The target, a carrier domain-containing protein from Actinomycetes: MTTTEQTEAIRTQVRAYLTEELATPVADDLNIFGAGLANSLFTIQLVTYVERAFGVQVGTDELDEVHFCSVDAITAFVAAKPARSVA

The starting design, a 66-residue minibinder: SKREKATKIAFKFLKEVKKVRSSSSSGERKRKIIEIVIYFKKLARKEGLPELEEFFEKLLKKLLSN

Folding the sequences together gives this model.
């Protein structure tokens, strides 16, 4: 799987998750916090999902909405992590 | 603005929990997490965020029943 293919797989999975959990299609660059689609409870759920689904750890300095505000932001964040989710 | 405030509180809560998980023994970790949840429940009440306050209350009850 190439780095580009890995990134697109991540994006597809994140888009599907957000679409389902928010009950609406979301453009990949839509800021879900700015659009009022994500609340505080969803924020906690989203960080937990990202760690479990992709086998990554979110550091304390990385717990910021800039990394979680859109399909694109989440995808870039996960793709930048070391390859730990081979399982 | 209340939504924005609640989101910032959620991220700060997650930061505090992560600090405890990375720096504490298993037994001490649960006690510290309970203290964090109590603090954030009070903060959510103070800021007029009843859904977030209820979330922390449910989490607190779960932690204390274990």
């Amino acid at each position: 799987m190439t780095t580009t293919e890995q990134t697109e797989a991540i994006r597809t999975q994140v888009r599907a998750y957000l679409t389902e959990e928010l009950a609406t299609p979301v453009a990949d660059d839509l800021n879900i916090f700015g659009a009022g689609l994500a609340n505080s409870l969803f924020t906690i759920q989203l960080v937990t999902y990202v760690e479990r689904a992709f086998g990554v750890q979110v550091g304390t300095d990385e717990l910021d909405e800039v990394h979680f505000c859109s399909v694109d932001a989440i995808t870039a964040f996960v793709a930048a992590k070391p390859a730990r989710s081979v399982a | 603005s209340k939504r924005e405030k609640a989101t910032k509180i959620a991220f700060k809560f997650l930061k505090e929990v992560k600090k405890v998980r990375s720096s504490s023994s298993s037994g001490e970790r649960k006690r510290k997490i309970i203290e964090i949840v109590i603090y954030f429940k009070k903060l959510a009440r103070k800021e007029g965020l009843p859904e977030l306050e209820e979330f922390f209350e449910k989490l607190l009850k779960k932690l204390l029943s274990n």

The site is largely helical. On the target, F33, L41, I44, V47, L63 and F68 offer hydrophobic surface, bordered by polar residues such as N39, S40, T43 and T60 and the acidic E51, D64 and E65. The binder meets it with helix 1, through R3, T7, A10, F11, L14, K15 and K18, and helix 3, through L52 and F55.

Every structure and outcome here is a computed prediction, not a laboratory measurement. Each round applies one or more swaps to the template, meaning the best design so far, and compares the two.

## Round 1

Does L52Y damage binding to the target? It does; predicted binding suffers. The binder's L52, on helix 3, rests against the target's S40, whereas the tyrosine variant finds no reliable docking position. A rigid ring may be too bulky for this spot, and the template keeps leucine.

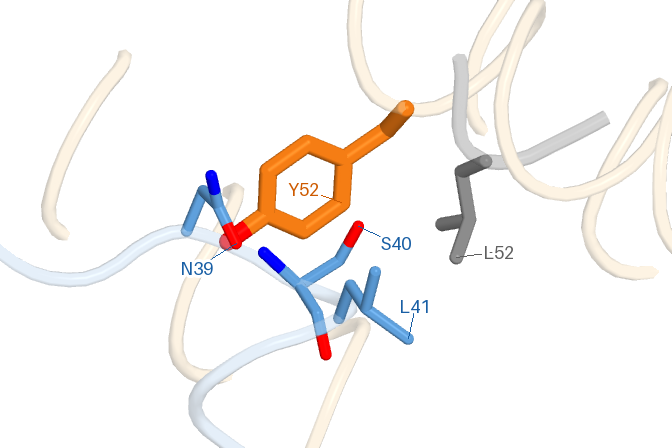
L52Y is shown near the target's N39, S40 and L41, with the old side chain gray, the new one orange and target residues blue. Dashes in these pictures mark polar contacts in a single prediction; a bond that most other predictions lack is treated as absent in the text.

## Round 2

If the binder carried F55Y, would its binding get stronger? Yes, it is predicted to. Both rings at this helix 3 position lie against the target's L41 and I44. Tyrosine preserves that hydrophobic packing and adds a hydroxyl, though no new contact explains the gain. F55Y enters the template.

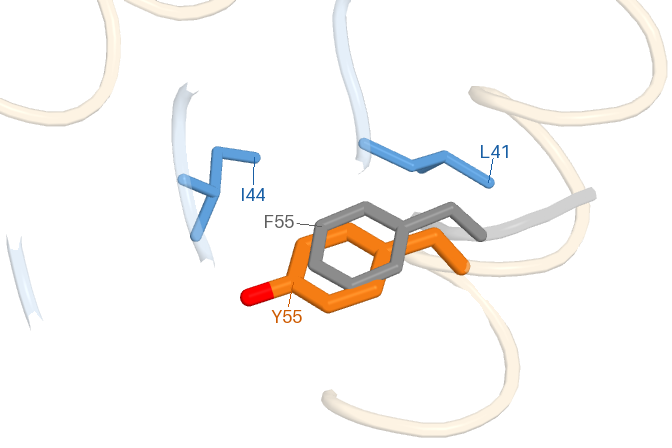
F55Y is shown with the target's L41 and I44.

## Round 3

Should the A6R variant bind worse than the template? Yes, far worse in the prediction. The binder's A6, on helix 1, only grazes the target's S40, and arginine leaves the complex without a credible arrangement. A light contact need not mean spare room, and the long, charged side chain probably does not fit. Alanine stays.

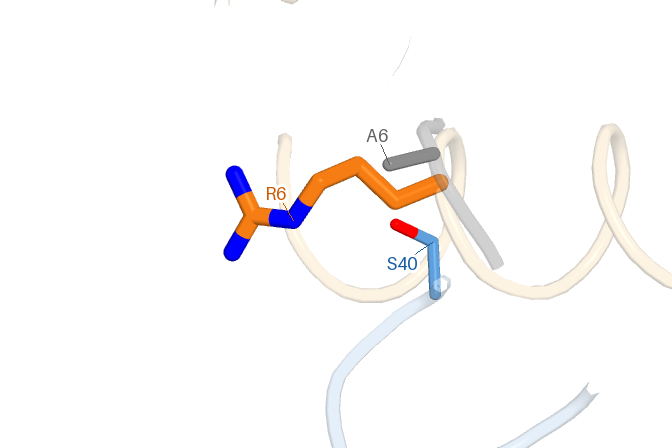
A6R is shown with the target's S40.

## Round 4

Does F11V harm binding? It does; modelled binding suffers badly. In the template, F11 reaches from helix 1 to the target's F33, T43, L63, D64, E65 and F68. With valine, no dependable binding mode emerges, presumably because so short a side chain cannot span that pocket. The swap is dropped.

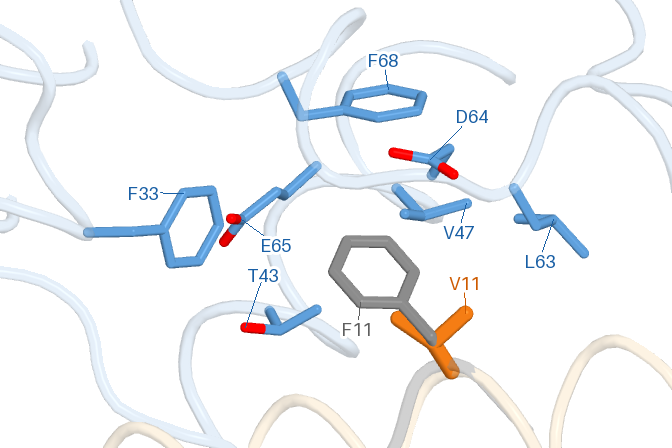
F11V, laid onto the earlier design's pose, is shown with the target's F33, T43, V47, L63, D64, E65 and F68.

## Round 5

With F11W+K18R, would the binder hold on more tightly? Yes, much more tightly, by the prediction. W11 keeps all of phenylalanine's partners and also reaches the target's V47, suggesting that the larger ring fills the pocket better. Further along helix 1, R18 retains lysine's salt bridge to the target's E51 and its packing on T60 and L63, but lacks its hydrogen bond to the V58 backbone.

The binder's K15 and K19 also gain contact with the target's T60. Both swaps join the template, and neither can claim the credit alone.

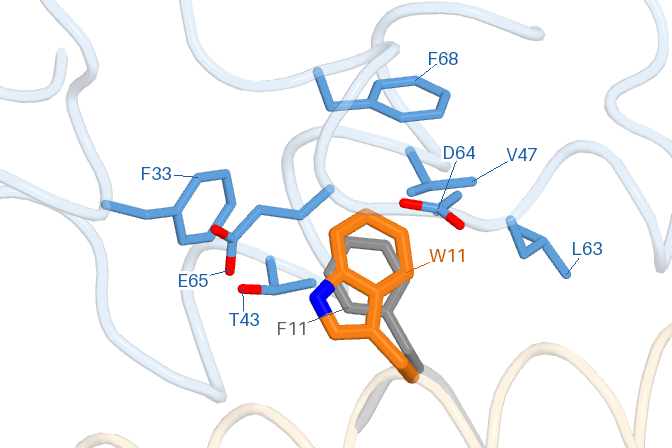
F11W is shown with the target's F33, T43, V47, L63, D64, E65 and F68.

## Round 6

Would we expect the T7I variant to bind worse than the template? Yes, far worse. The binder's T7, on helix 1, touches the target's F33. Isoleucine trades a hydroxyl for more hydrocarbon, which might seem to suit an aromatic neighbor, yet the variant has no convincing fit. The contacts do not say why, and threonine stays.

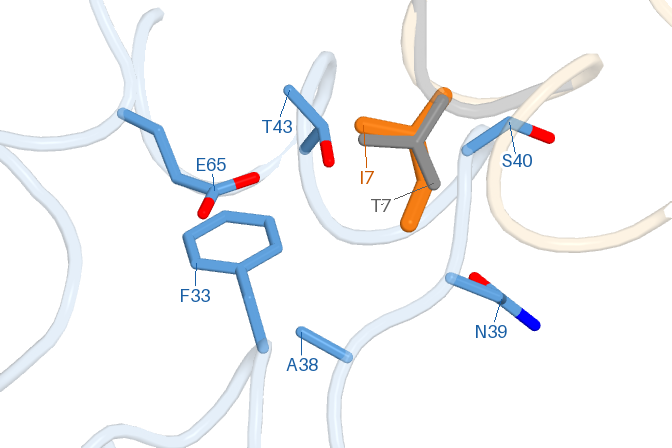
T7I, laid onto the earlier design's pose, is shown with the target's F33, A38, N39, S40, T43 and E65.

## Round 7

Is K15R damaging? It isn't; predicted binding improves. Arginine keeps lysine's packing from helix 1 against the target's T60 and L63, and adds a hydrogen bond to the L63 backbone. Its longer reach and extra hydrogen-bond donors plausibly suit this loop. K15R is carried forward.

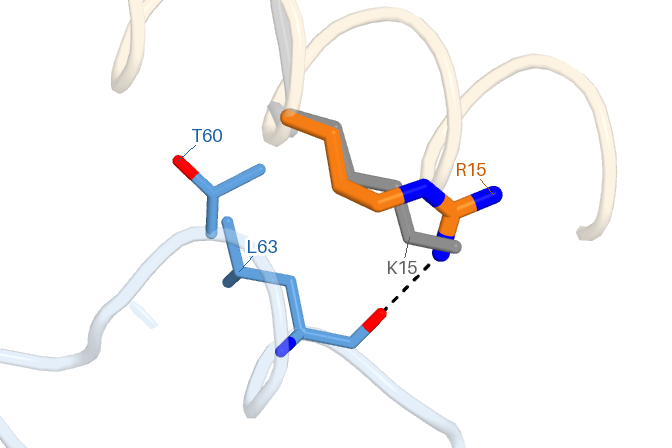
K15R is shown with the target's T60 and L63.

## Round 8

If the binder carried R3Q+T7S+L14K+R15A, would binding strengthen? No, it is predicted to weaken sharply. In the template, R3 now meets the target's N39, T7 meets F33, L14 sits on I44, V47 and L63, and R15 holds T60 and L63. The variant has no trustworthy pose.

Lysine brings charge to a hydrophobic patch, and alanine cannot make arginine's hydrogen bond. Either could hurt, but the four swaps cannot be separated, and none is kept.

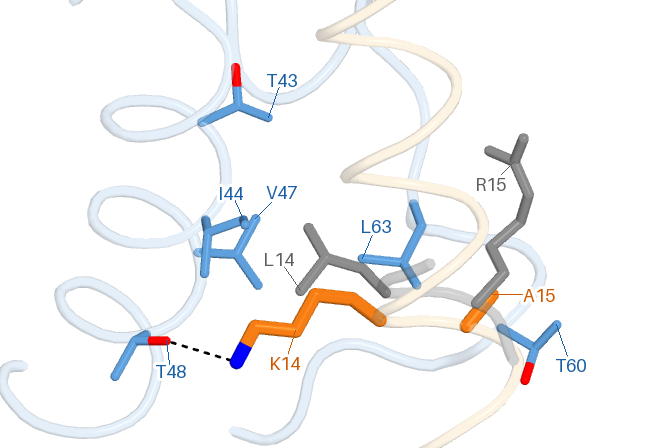
L14K and R15A are shown with the target's T43, I44, V47, T48, T60 and L63.

## Round 9

Should T7I+K58S bind less well than the template? Yes, the prediction is much poorer, with no clear docking position. The binder's T7 touches the target's F33, while its K58, on helix 3, has no lasting contact. T7I alone also fared badly, so it is the likelier cause. Both swaps are discarded.

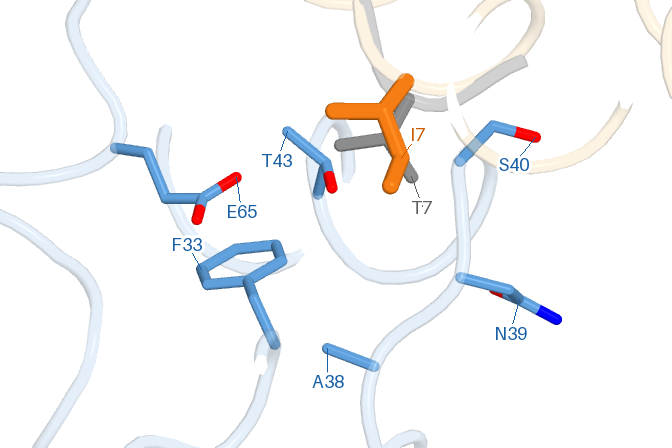
T7I, laid onto the earlier design's pose, is shown with the target's F33, A38, N39, S40, T43 and E65.

## Round 10

Does F13Y impair binding? It doesn't; computed binding is about the same. Either ring at this helix 1 position leans on the target's I44, and the hydroxyl finds no new partner. The same chemical change helped at binder position 55, so its value evidently depends on the surroundings. The template keeps F13.

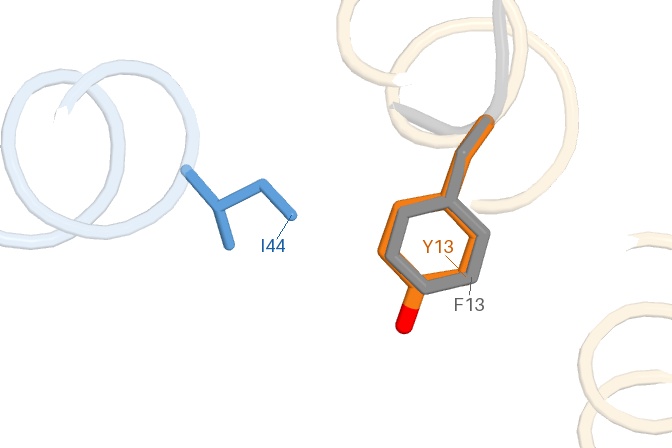
F13Y is shown with the target's I44.

## Round 11

Would R15W+Y55I make binding stronger? No, it is expected to become far weaker. The template's R15 packs and hydrogen-bonds at the target's T60 and L63 loop, and Y55 covers L41 and I44. The variant does not settle convincingly on the target. Tryptophan may be unable to mimic the flexible arginine, and isoleucine lacks tyrosine's flat face, but the blame cannot be divided. Neither is retained.

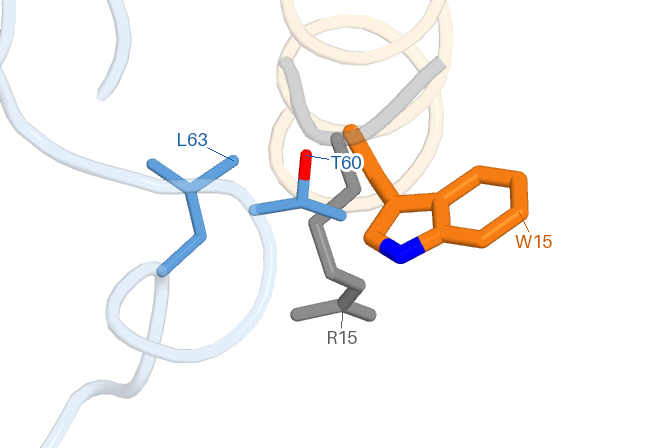
R15W is shown with the target's T60 and L63.

## Round 12

Should the A6E+F13L+L14F+R21S variant bind worse than the template? Yes, far worse as modelled, and its placement is uncertain. Before these helix 1 swaps, A6 brushes the target's S40, F13 touches I44, L14 contacts I44, V47 and L63, and R21 forms a salt bridge with E51. Crowding at position 6 or 14 is plausible, though no single cause is isolated. The template stands.

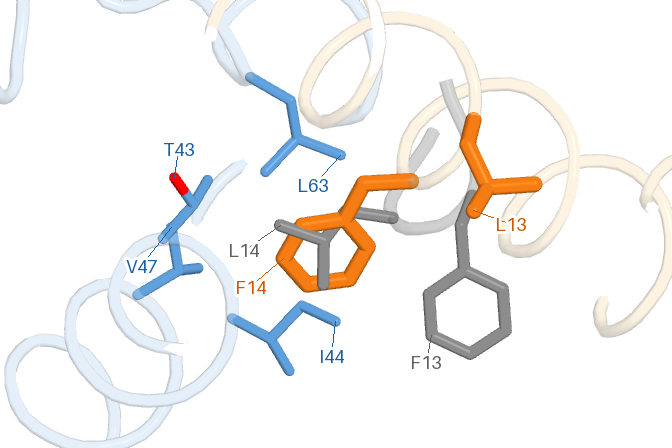
L14F and F13L are shown with the target's T43, I44, V47 and L63.

## Round 13

Does L14M+R15K hurt binding? It doesn't; predicted binding holds roughly steady. Flexible, hydrophobic M14 keeps leucine's partners and adds the target's T43, which the binder's A10 stops touching. K15 still lies on T60 and L63 but gives up the backbone hydrogen bond. Gains and losses may cancel, and L14 and R15 remain.

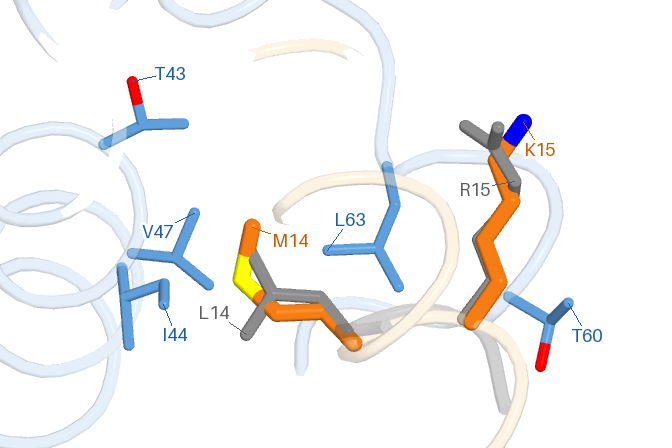
L14M and R15K are shown with the target's T43, I44, V47, T60 and L63.

## Round 14

If the binder carried T7I+R18K, would it bind more strongly? No, predicted binding falls steeply, and no reliable pose remains. In the current template, T7 touches the target's F33, while R18 pairs with E51, packs on T60 and L63, and now hydrogen-bonds to the V58 backbone. Lysine made those same contacts earlier, so suspicion falls more on T7I. Neither swap is adopted.

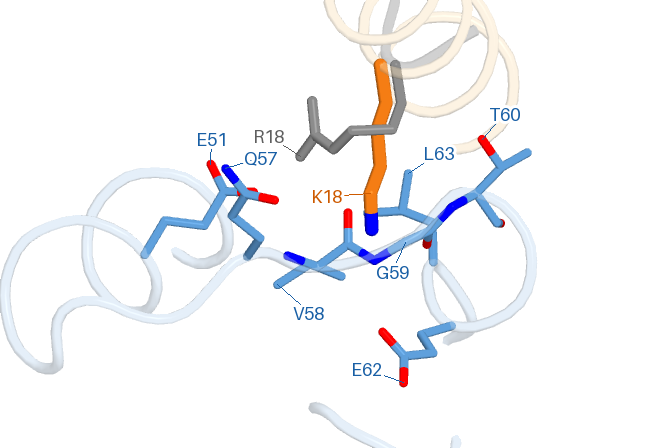
R18K, laid onto the earlier design's pose, is shown with the target's E51, Q57, V58, G59, T60, E62 and L63.

## Round 15

Should T7I alone bind worse than the present template, which carries R15? Yes, far worse in the model. Threonine's contact with the target's F33 again gives way to an unresolved complex. Isoleucine is evidently enough to cause the loss in this setting, so T7 stays.

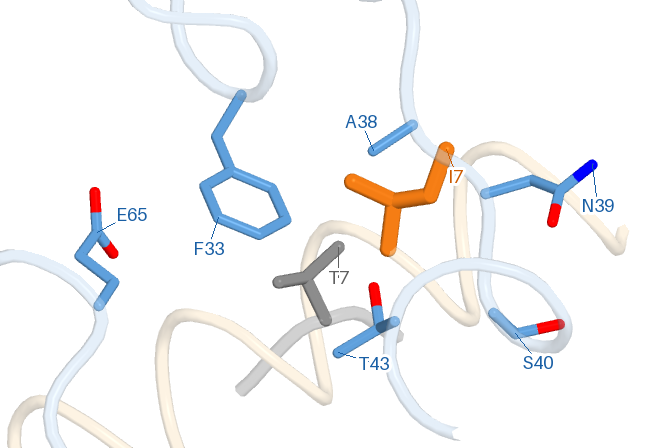
T7I is shown with the target's F33, A38, N39, S40, T43 and E65.

## Round 16

Does R3M+A6G+T7I+R21L damage binding? It doesn't; predicted binding improves. M3 keeps arginine's contact with the target's N39 and adds G36. G6 skims S40 as alanine did, and I7 touches N39 as well as F33. Meanwhile, L21 gives up the salt bridge to E51 and has no steady partner, and the binder's W11 loses F33.

Isoleucine at position 7 therefore seems to depend on its company. Perhaps glycine or methionine lets this end of helix 1 settle differently, making room for it. No swap is isolated as the cause, and all four enter the template.

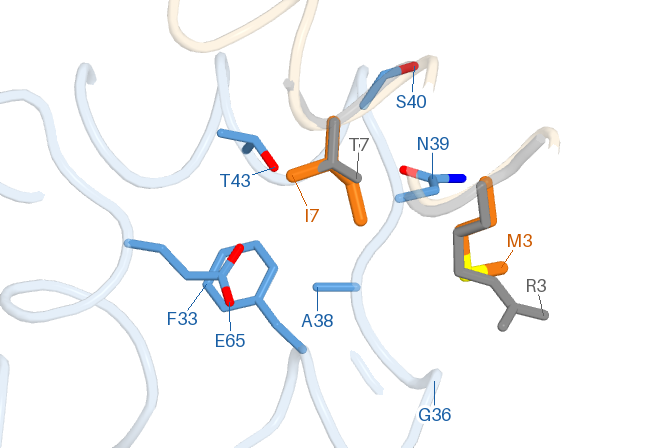
T7I and R3M are shown with the target's F33, G36, A38, N39, S40, T43 and E65.

## Round 17

Would L14F strengthen binding? No, it is predicted to weaken it greatly. F14 touches the same target residues as leucine, I44, V47 and L63, while the binder's R18 loses contact with G59. So small a change in contacts hardly explains the drop. A rigid ring may fit poorly where leucine and methionine can adapt. L14 is kept.

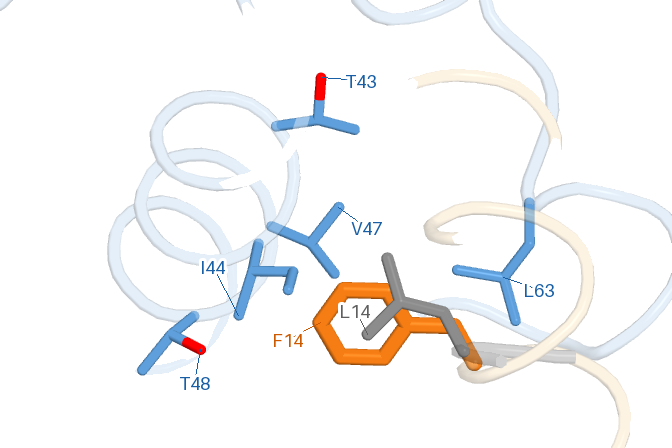
L14F is shown with the target's T43, I44, V47, T48 and L63.

## What the target wants

The best design overall comes from round 16: SKMEKGIKIAWKFLREVRKVLSSSSSGERKRKIIEIVIYFKKLARKEGLPELEEYFEKLLKKLLSN

It carries R3M+A6G+T7I+F11W+K15R+K18R+R21L+F55Y. Its interface is modelled with confidence, and it is predicted to bind far better than the starting design.

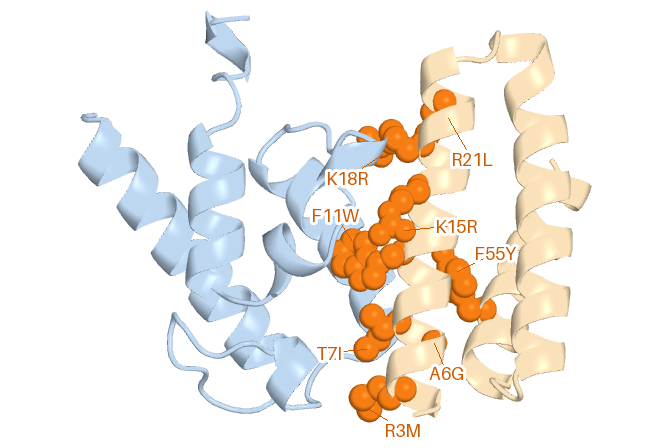
The whole final complex is shown with the target pale blue, the binder pale orange and side chains that differ from the start as orange spheres.

The predictions favor a hydrophobic center on binder helix 1. Position 11 suits a large aromatic ring, with tryptophan reaching the target's T43, V47, L63, D64, E65 and F68. Position 14 suits leucine, or possibly methionine, over I44, V47 and L63, and the small A10 lies against S40, T43 and I44. Beyond this center, long basic side chains are favored: R15 for the target's L63 backbone, and R18 for E51 and the V58 backbone, with K19 resting on T60.

On binder helix 3, the predictions prefer leucine at 52 against the target's S40 and tyrosine at 55 over L41 and I44. Near the target's F33, G36 and N39, they favor the binder's M3, G6 and I7, supported only as a set together with L21.

They argue against shrinking binder position 11 to valine, putting a long side chain at 6, placing an aromatic ring at 14 or 52, and introducing isoleucine at 7 without its accompanying swaps.